The target was the ATP synthase F1 complex delta/epsilon subunit N-terminal domain-containing protein from Dependentiae bacterium.

Target sequence: MKLIISTPSSYRELSVAWLEFNAPTGNYVIQQGHAPMIMTLVPNQKLIFRLKSGKEESILIRQGMVTIGREETTAIITEQEA

Starting nanobody (VHH), numbered sequentially along the chain: QVQLQESGGGLVQAGGSLRLSCAASGSIGETELSGWYRQAPGKQRELLASIMDNGNTYYADSVKDRFTISRDNAKNTVYLQINSLKPEDTAVYYCNSIYWRPSGGGEKYWGQGTQVTVSS

The two are predicted to dock like this:
């Protein structure tokens, strides 16, 4: 799955096996083929993703949103902790 | 709903071995990834090993020479063999599983953990 992470200071394009995030409607763990959607992220929760190597990375999000598209998923982060 | 139960933890002397088990029950999705994690007091939970339904495995560098993940599909059970144990391996060990629907949505489930204590 193609994951784009855009922050105020950085831009990353990644190939990931899955993405986990928290939205007001609940916890989501998604992979390639998920239906399109747009969701705000719950503040002060982790965005977690698994690289194709098997490593997991996480980012603590102060404010952001996730857009799931047909070809790619984009996390737009407006504030994050260092 | 899936329920995970870890077992096989306990007190062991340094240099010893344990086999941890993670038995799954309940409704199972189509695609699964299973993992073993640990958390020592005051530390973050860390991924140790994972296994996919196709048999592909991953190991963290800190454990890849000592730990082995495996699965028994007939029993819906994932194992972690932990060898050459050190006092630093003392932690609560958790299993998890992720199941994906064909729509690409998934659910992550955690067990409650099993304590491993390694005495010097």
């Amino acid at each position: 799955m193609k994951l784009i992470i855009s922050t105020p200071s950085s831009y990353r394009e990644l190939s990931v096996a899955w993405l986990e995030f928290n939205a007001p409607t609940g916890n989501y763990v998604i992979q390639q083929g998920h239906a399109p959607m747009i969701m705000t992220l719950v503040p002060n929760q982790k965005l977690i993703f698994r690289l194709k190597s098997g490593k997991e990375e996480s980012i603590l999000i102060r404010q952001g949103m996730v857009t799931i598209g047909r070809e790619e998923t984009t996390a737009i982060i407006t504030e994050q902790e260092a | 709903q899936v329920q995970l139960q870890e077992s096989g933890g306990g007190l062991v002397q340094a240099g010893g071995s344990l086999r941890l088990s993670c038995a799954a029950s309940g409704s199972i999705g189509e695609t699964e990834l299973s993992g073993w994690y640990r958390q020592a007091p005051g530390k973050q939970r860390e991924l140790l090993a994972s296994i996919m339904d196709n048999g592909n495995t991953y190991y963290a560098d800190s454990v890849k020479d000592r730990f082995t993940i495996s699965r028994d599909n007939a029993k819906n059970t994932v194992y972690l063999q932990i060898n050459s144990l050190k006092p630093e391996d003392t932690a609560v060990y958790y299993c998890n599983s992720i199941y994906w629907r064909p729509s690409g949505g998934g659910e992550k489930y955690w067990g409650q953990g099993t304590q491993v204590t390694v005495s010097s």

All structures and binding effects described here were predicted by computer, and none was measured.

Trial 1 made the changes L33R, Y58T and W100L in the starting nanobody, which served as the first reference. L33 in CDR1 had rested against target W18 and R50, Y58 in CDR2 against target S53, G54 and K55, and W100 in CDR3 against target W18, V29 and Q31. The result was a large predicted loss, and the changes were dropped. No reliable binding mode emerged. An arginine beside target R50 may have been repelled, and two aromatic contact surfaces were removed as well.

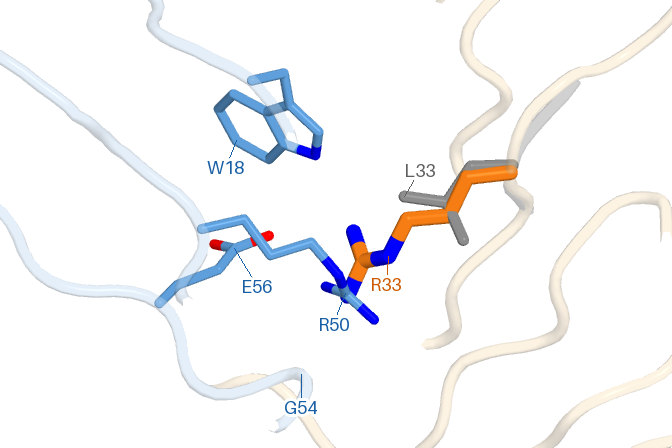
L33R is overlaid on the reference pose near target W18 and R50, with the old side chain gray, the new one orange and target residues blue. In every panel, a dashed line is a polar contact in that particular model; a bond that most other predictions lack is treated as absent in the text.

Trial 2 combined W100R and S103G in CDR3. W100 had contacted target W18, V29 and Q31, while S103 had shared a backbone hydrogen bond with target H34. The pair was predicted to weaken binding and was not kept. The complex was uncertain, but a charged arginine probably suited the nonpolar surface of target W18 and V29 poorly.

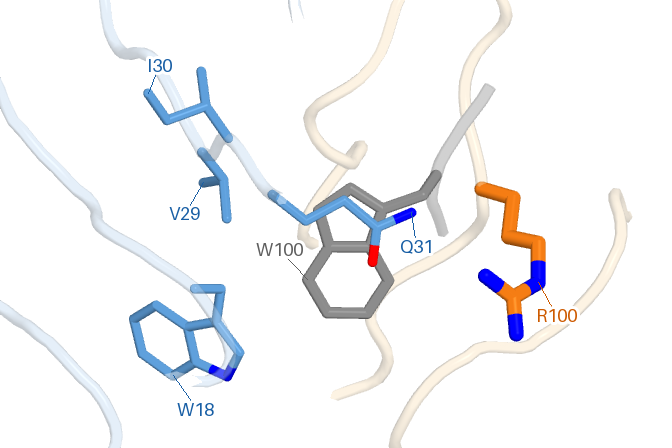
W100R is overlaid on the reference pose beside target W18, V29, I30 and Q31.

Trial 3 introduced M52L, W100F and G105I. M52 in CDR2 had made no lasting contact, W100 had lain against target W18, V29 and Q31, and G105 had grazed target V29 and H34. This variant outperformed the start in silico and became the reference.

L52 now met target S53, F100 kept the tryptophan's partners and added target I30, and I105 remained peripheral. Target R50 traded its hydrogen bond with binder S50 for one with binder Y37 and lost its packing with binder L33. The smaller phenyl ring may have fitted the nonpolar patch better, although no single change could be credited.

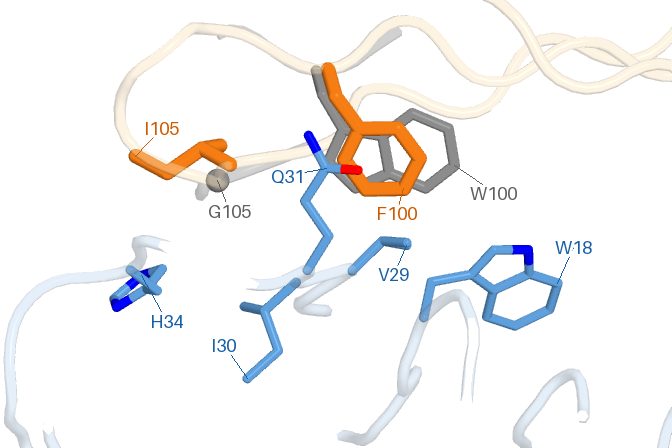
W100F and G105I are shown with target W18, V29, I30, Q31 and H34.

Trial 4 paired E32P, at a CDR1 position without lasting contacts, with L52I, where the leucine had leaned on target S53. A large predicted gain made this the new reference. P32 made no lasting contact either, and I52 only brushed target K52, S53 and G54, so the contacts did not explain the gain. Proline restricts the backbone and might have steadied CDR1.

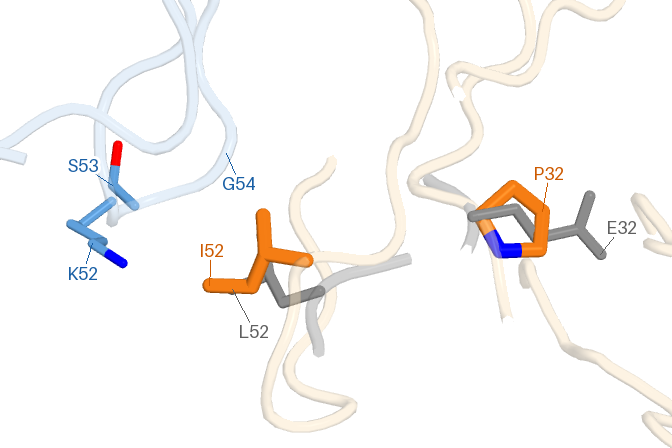
L52I and E32P are shown with target K52, S53 and G54.

Trial 5 tested I52E, I98D and G104M. I52 had skimmed target K52, S53 and G54, I98 had pressed against target W18 and V29, and G104 had formed a backbone hydrogen bond with target Q31. Binding was predicted to diminish sharply, so the reference stood. The variant could not be placed reliably. Burying aspartate against nonpolar groups was probably costly, and methionine may have disturbed the backbone pairing.

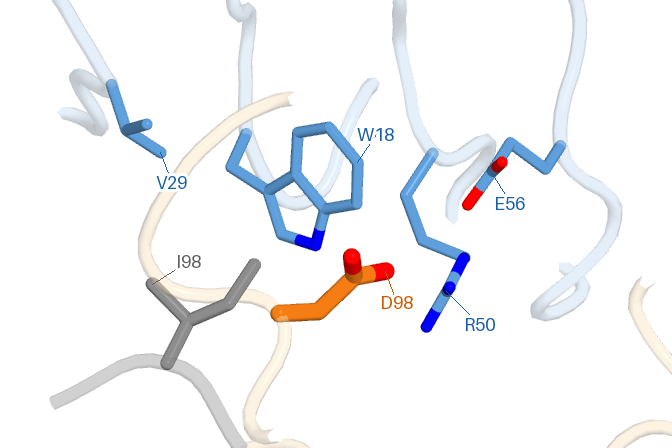
I98D is superimposed on the reference pose near target W18, V29, R50 and E56.

In trial 6, the changes were F100Y and G106L. F100 had covered target W18, V29, I30 and Q31, and the backbone of G106 had hydrogen-bonded to that of target V29. The variant underperformed badly in silico and was discarded. With no dependable structure, either the added hydroxyl or the leucine's bulk could have been responsible.

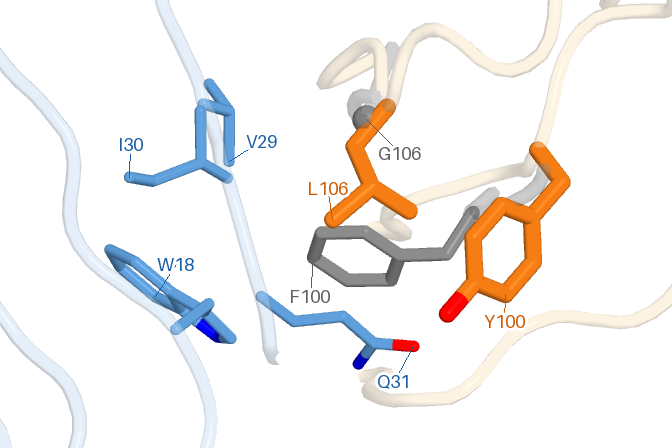
F100Y and G106L are mapped onto the reference pose beside target W18, V29, I30 and Q31.

Trial 7 joined T57S to G106H. T57 in CDR2 had lightly touched target S53, while G106 had paired with the backbone of target V29. A large predicted loss left the reference in place. No convincing complex formed. Since T57S was a mild change at the margin, crowding by histidine seemed the likelier cause.

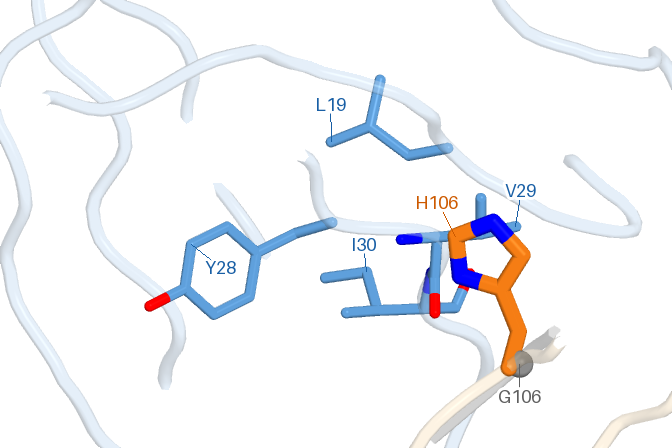
G106H is overlaid on the reference pose among target L19, Y28, V29 and I30.

Trial 8 added one carbon at each of two sites, through D53E and G106A. D53 had made a salt bridge with target K52, and G106 its backbone bond with target V29. These changes were predicted to weaken binding greatly and were dropped. The pose was uncertain, but glutamate preserved the charge, which suggested that even a methyl group at binder position 106 was unwelcome. Glycine allows close approaches and backbone angles that other residues disfavor.

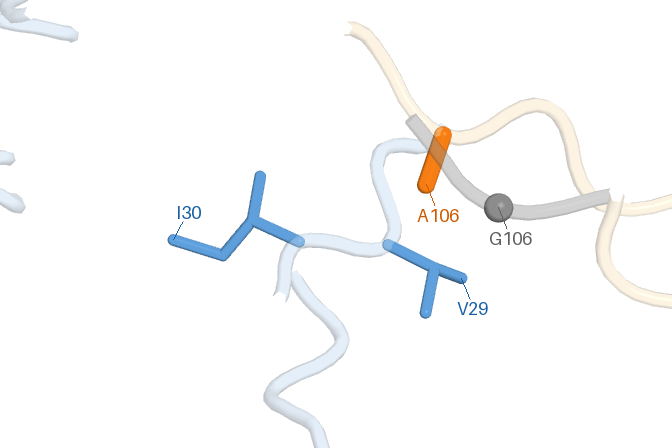
G106A is shown beside target V29 and I30.

Trial 9 made F100R and I105G. F100 had sat against target W18, V29, I30 and Q31, and I105 had grazed target V29 and H34. The variant underperformed the reference in silico and was set aside. It adopted a different pose, in which R100 formed a salt bridge with target E13 near the like charge of target K2, and G105 brushed target Y11 and E13. The move suggested that arginine was a poor match for the original patch.

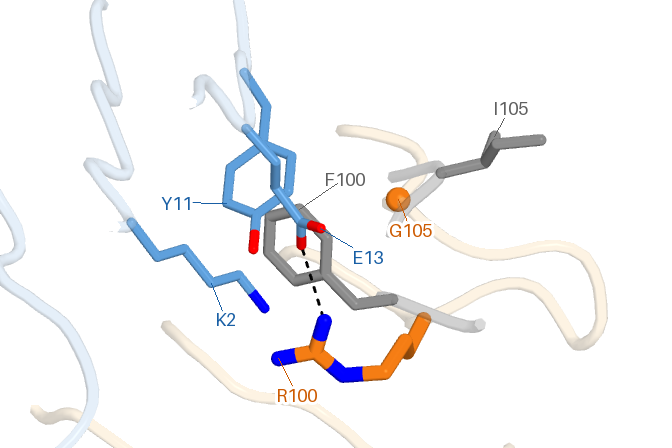
F100R and I105G are shown near target K2, Y11 and E13, with the old binder overlaid on the new pose.

Trial 10 combined T57S and S103R. T57 had just reached target S53, and S103 had bonded to the backbone of target H34. Predicted binding was essentially unchanged, and the reference was retained. S57 had no lasting contact, and R103 only skimmed target G33, H34 and A35. Binder L47 gained packing with target K55, and binder I52 with target S53 and G54, while F100 lost target I30. Both changes appeared tolerable, which pointed further to G106H in trial 7.

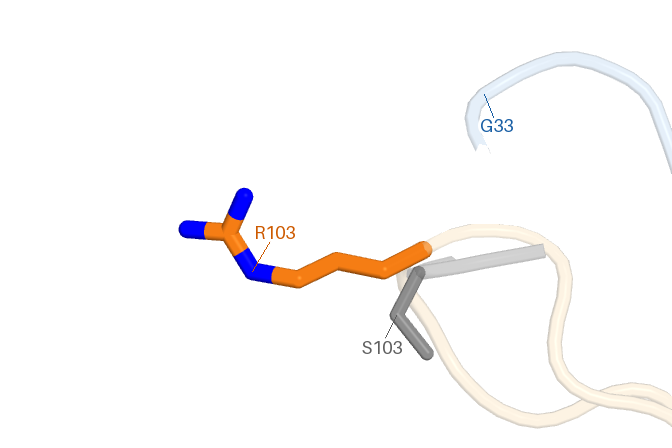
S103R is shown next to target G33.

Trial 11 brought together I98L and F100R. Both old residues had contacted target W18 and V29, with F100 also reaching target I30 and Q31. The predicted loss was large, and neither change was kept. No trustworthy pose was found. Charge on the nonpolar patch was again a plausible cause, perhaps compounded by leucine's different branching.

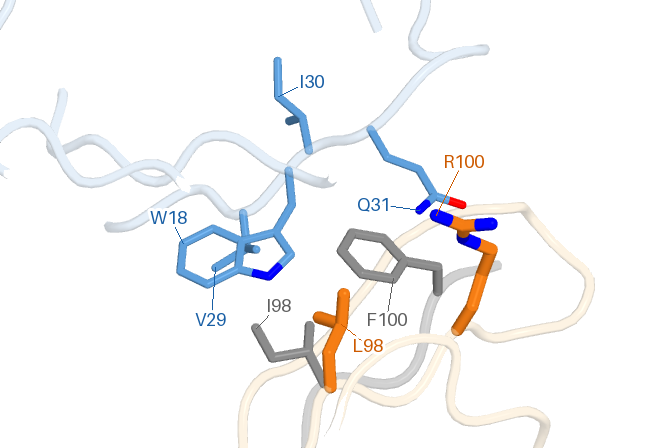
F100R and I98L are superimposed on the reference pose by target W18, V29, I30 and Q31.

Trial 12 comprised S50V, Y58S and G106K. S50 had hydrogen-bonded to the backbone of target G54, Y58 had lain along target S53, G54 and K55, and G106 had paired with target V29. The set was predicted to diminish binding severely and was rejected. The binding mode was unresolved. Losing a hydroxyl, a ring and a glycine together could have harmed both the CDR2 and CDR3 contacts.

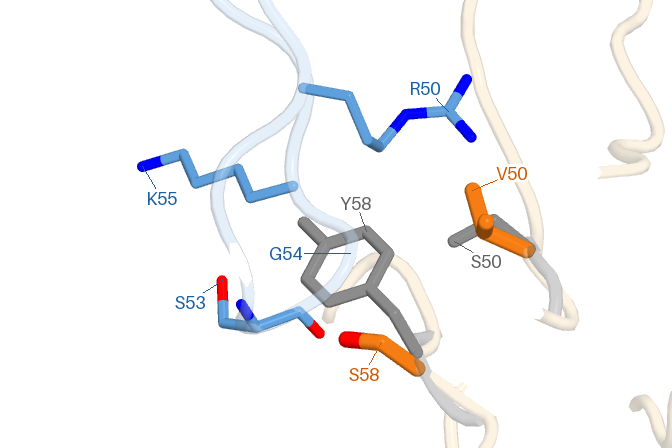
Y58S and S50V are mapped onto the reference pose near target R50, S53, G54 and K55.

Trial 13 tried I98F and S103Q. I98 had rested on target W18 and V29, and S103 had made its backbone bond with target H34. In silico, the variant fell far below the reference, which stayed. Its placement was unreliable. Because binder position 103 had accepted arginine, an oversized ring at 98 was the more likely problem.

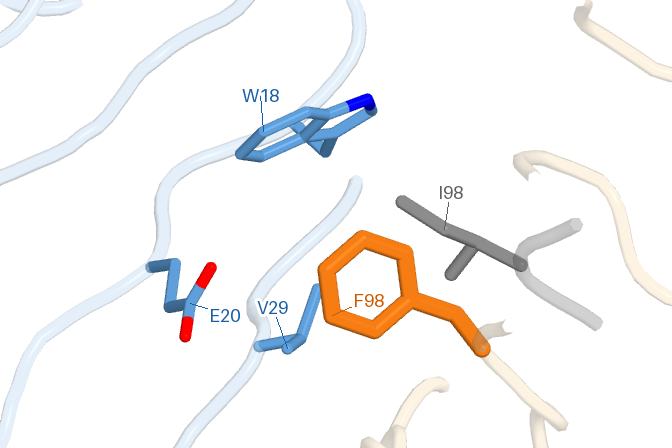
I98F is shown with target W18, E20 and V29.

Trial 14 introduced D53S, F100L and S103D. D53 had formed the salt bridge to target K52, F100 had covered target W18 and V29 through Q31, and S103 had bonded to target H34. A steep predicted loss ruled out the set. There was no credible complex to inspect, but leucine may have been unable to replace a flat aromatic face, and the altered charges could also have contributed.

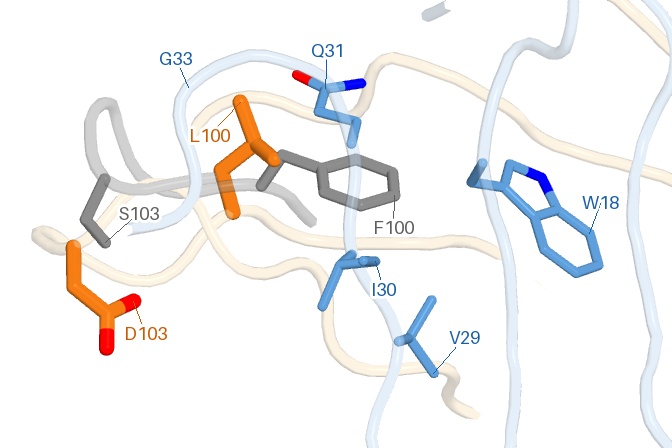
F100L and S103D are overlaid on the reference pose beside target W18, V29, I30, Q31 and G33.

Trial 15 made L33G, S34G and G106T. L33 had lightly touched target A17, W18 and Q31, S34 had grazed target R50, and G106 had held its backbone bond to target V29. Binding was predicted to weaken greatly, and the reference remained. G33 had no lasting contact, while G34 still grazed target R50. T106 pressed against target V29 in place of the hydrogen bond, and F100 lost its packing with target W18, V29 and I30. A side chain at 106 may thus have pushed CDR3 away, although the CDR1 changes could have shared the blame.

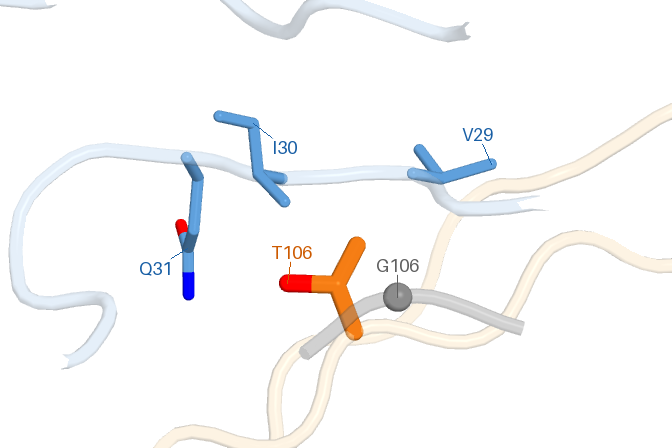
G106T is shown with target V29, I30 and Q31.

Trial 16 paired S103T with G106L, at positions whose backbones had bonded to target H34 and V29, respectively. The pair underperformed by a wide margin in silico and was dropped. No pose was dependable, but the result matched every other replacement of G106, making the leucine the main suspect.

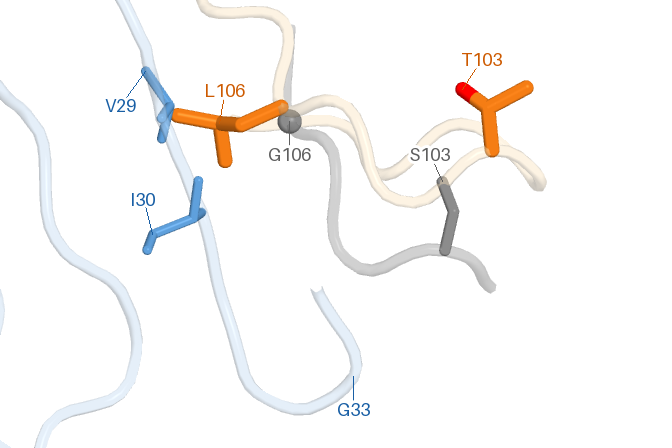
G106L and S103T are superimposed on the reference pose near target V29, I30 and G33.

Trial 17 tested I98V and S103G. I98 had contacted target W18 and V29, and S103 had shared the backbone bond with target H34. The changes were predicted to boost binding, and the variant became the reference.

V98 kept only target W18, and G103 brushed target G33, H34 and A35 without the hydrogen bond. Binder L47 gained packing with target K55, as did binder K108 with target W18. The smaller residues may have let the binder settle differently, though their effects were not separated. S103G had also appeared in trial 2, so W100R now looked the likelier cause of that loss.

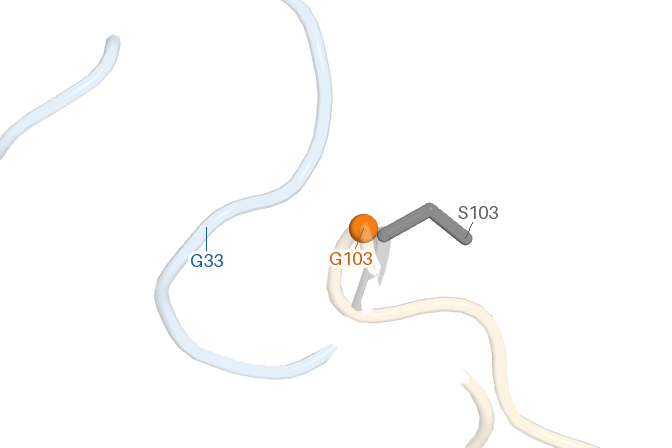
S103G is shown beside target G33.

Trial 18 combined F100Y with the reversal G103S. F100 had lain against target W18, V29, I30 and Q31, and G103 had skimmed target G33, H34 and A35. The outcome was a large predicted loss, and the reference held. The structure was uncertain, but serine at 103 had served in earlier references. Suspicion therefore fell on the tyrosine hydroxyl, which may have lacked room or a hydrogen-bond partner.

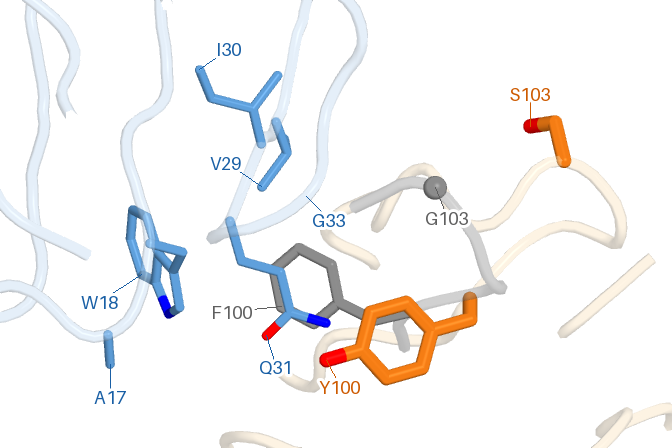
F100Y and G103S are mapped onto the reference pose near target A17, W18, V29, I30, Q31 and G33.

Trial 19 made S50V and Y58H in CDR2. S50 had hydrogen-bonded to the backbone of target G54, and Y58 had rested on target G54 and K55. The pair was predicted to diminish binding sharply and was not adopted. No reliable pose resulted. Valine cannot make a side-chain hydrogen bond, and histidine offers a smaller, more polar ring, so either could have loosened this region.

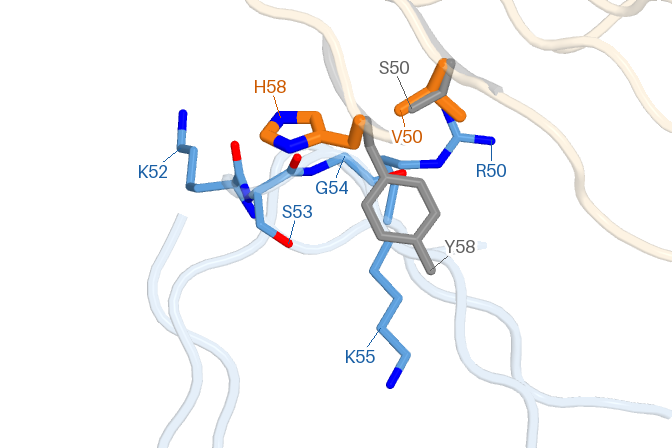
Y58H and S50V are overlaid on the reference pose beside target R50, K52, S53, G54 and K55.

The best design overall came from trial 17 and carried E32P, M52I, I98V, W100F, S103G and G105I. It far outperformed the start in silico, and its interface was predicted with confidence.

Final sequence: QVQLQESGGGLVQAGGSLRLSCAASGSIGETPLSGWYRQAPGKQRELLASIIDNGNTYYADSVKDRFTISRDNAKNTVYLQINSLKPEDTAVYYCNSVYFRPGGIGEKYWGQGTQVTVSS

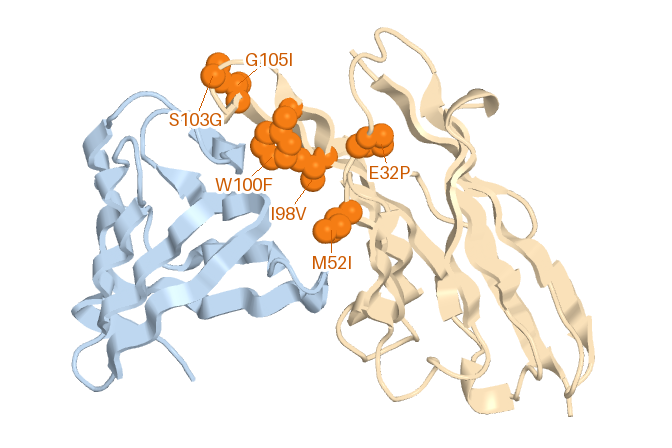
The whole final complex is shown with the target pale blue, the binder pale orange and the side chains that differ from the start as orange spheres.

The predictions favored a binder that covered the patch around target W18 and V29 with nonpolar side chains of the appropriate size. In the best design, these were phenylalanine at 100, a compact branched valine at 98 and leucine at 33. Binder G104 and G106 paired with the backbone of target Q31 and V29. The case for glycine was strongest at 106, where every replacement, always made alongside other changes, came with a large predicted loss. Binder K108 added a salt bridge to target E20 and contact with target W18.

At a second patch, the predictions favored keeping the small hydroxyl side chain of binder S50 for the backbone of target G54, and the ring of binder Y58 over target G54 and K55. The binder's framework also contributed, with Y37 hydrogen-bonding to target R50 and E56, and L47 lying against target K55 and E56. Binder P32 and I52 were favored as a pair despite little direct contact, while positions 57 and 103 appeared more permissive.

The changes to avoid, as far as combined changes could show, were any side chain at binder position 106, aspartate or a large ring at 98, arginine, leucine or tyrosine at 100, and the joint replacement of S50 and Y58.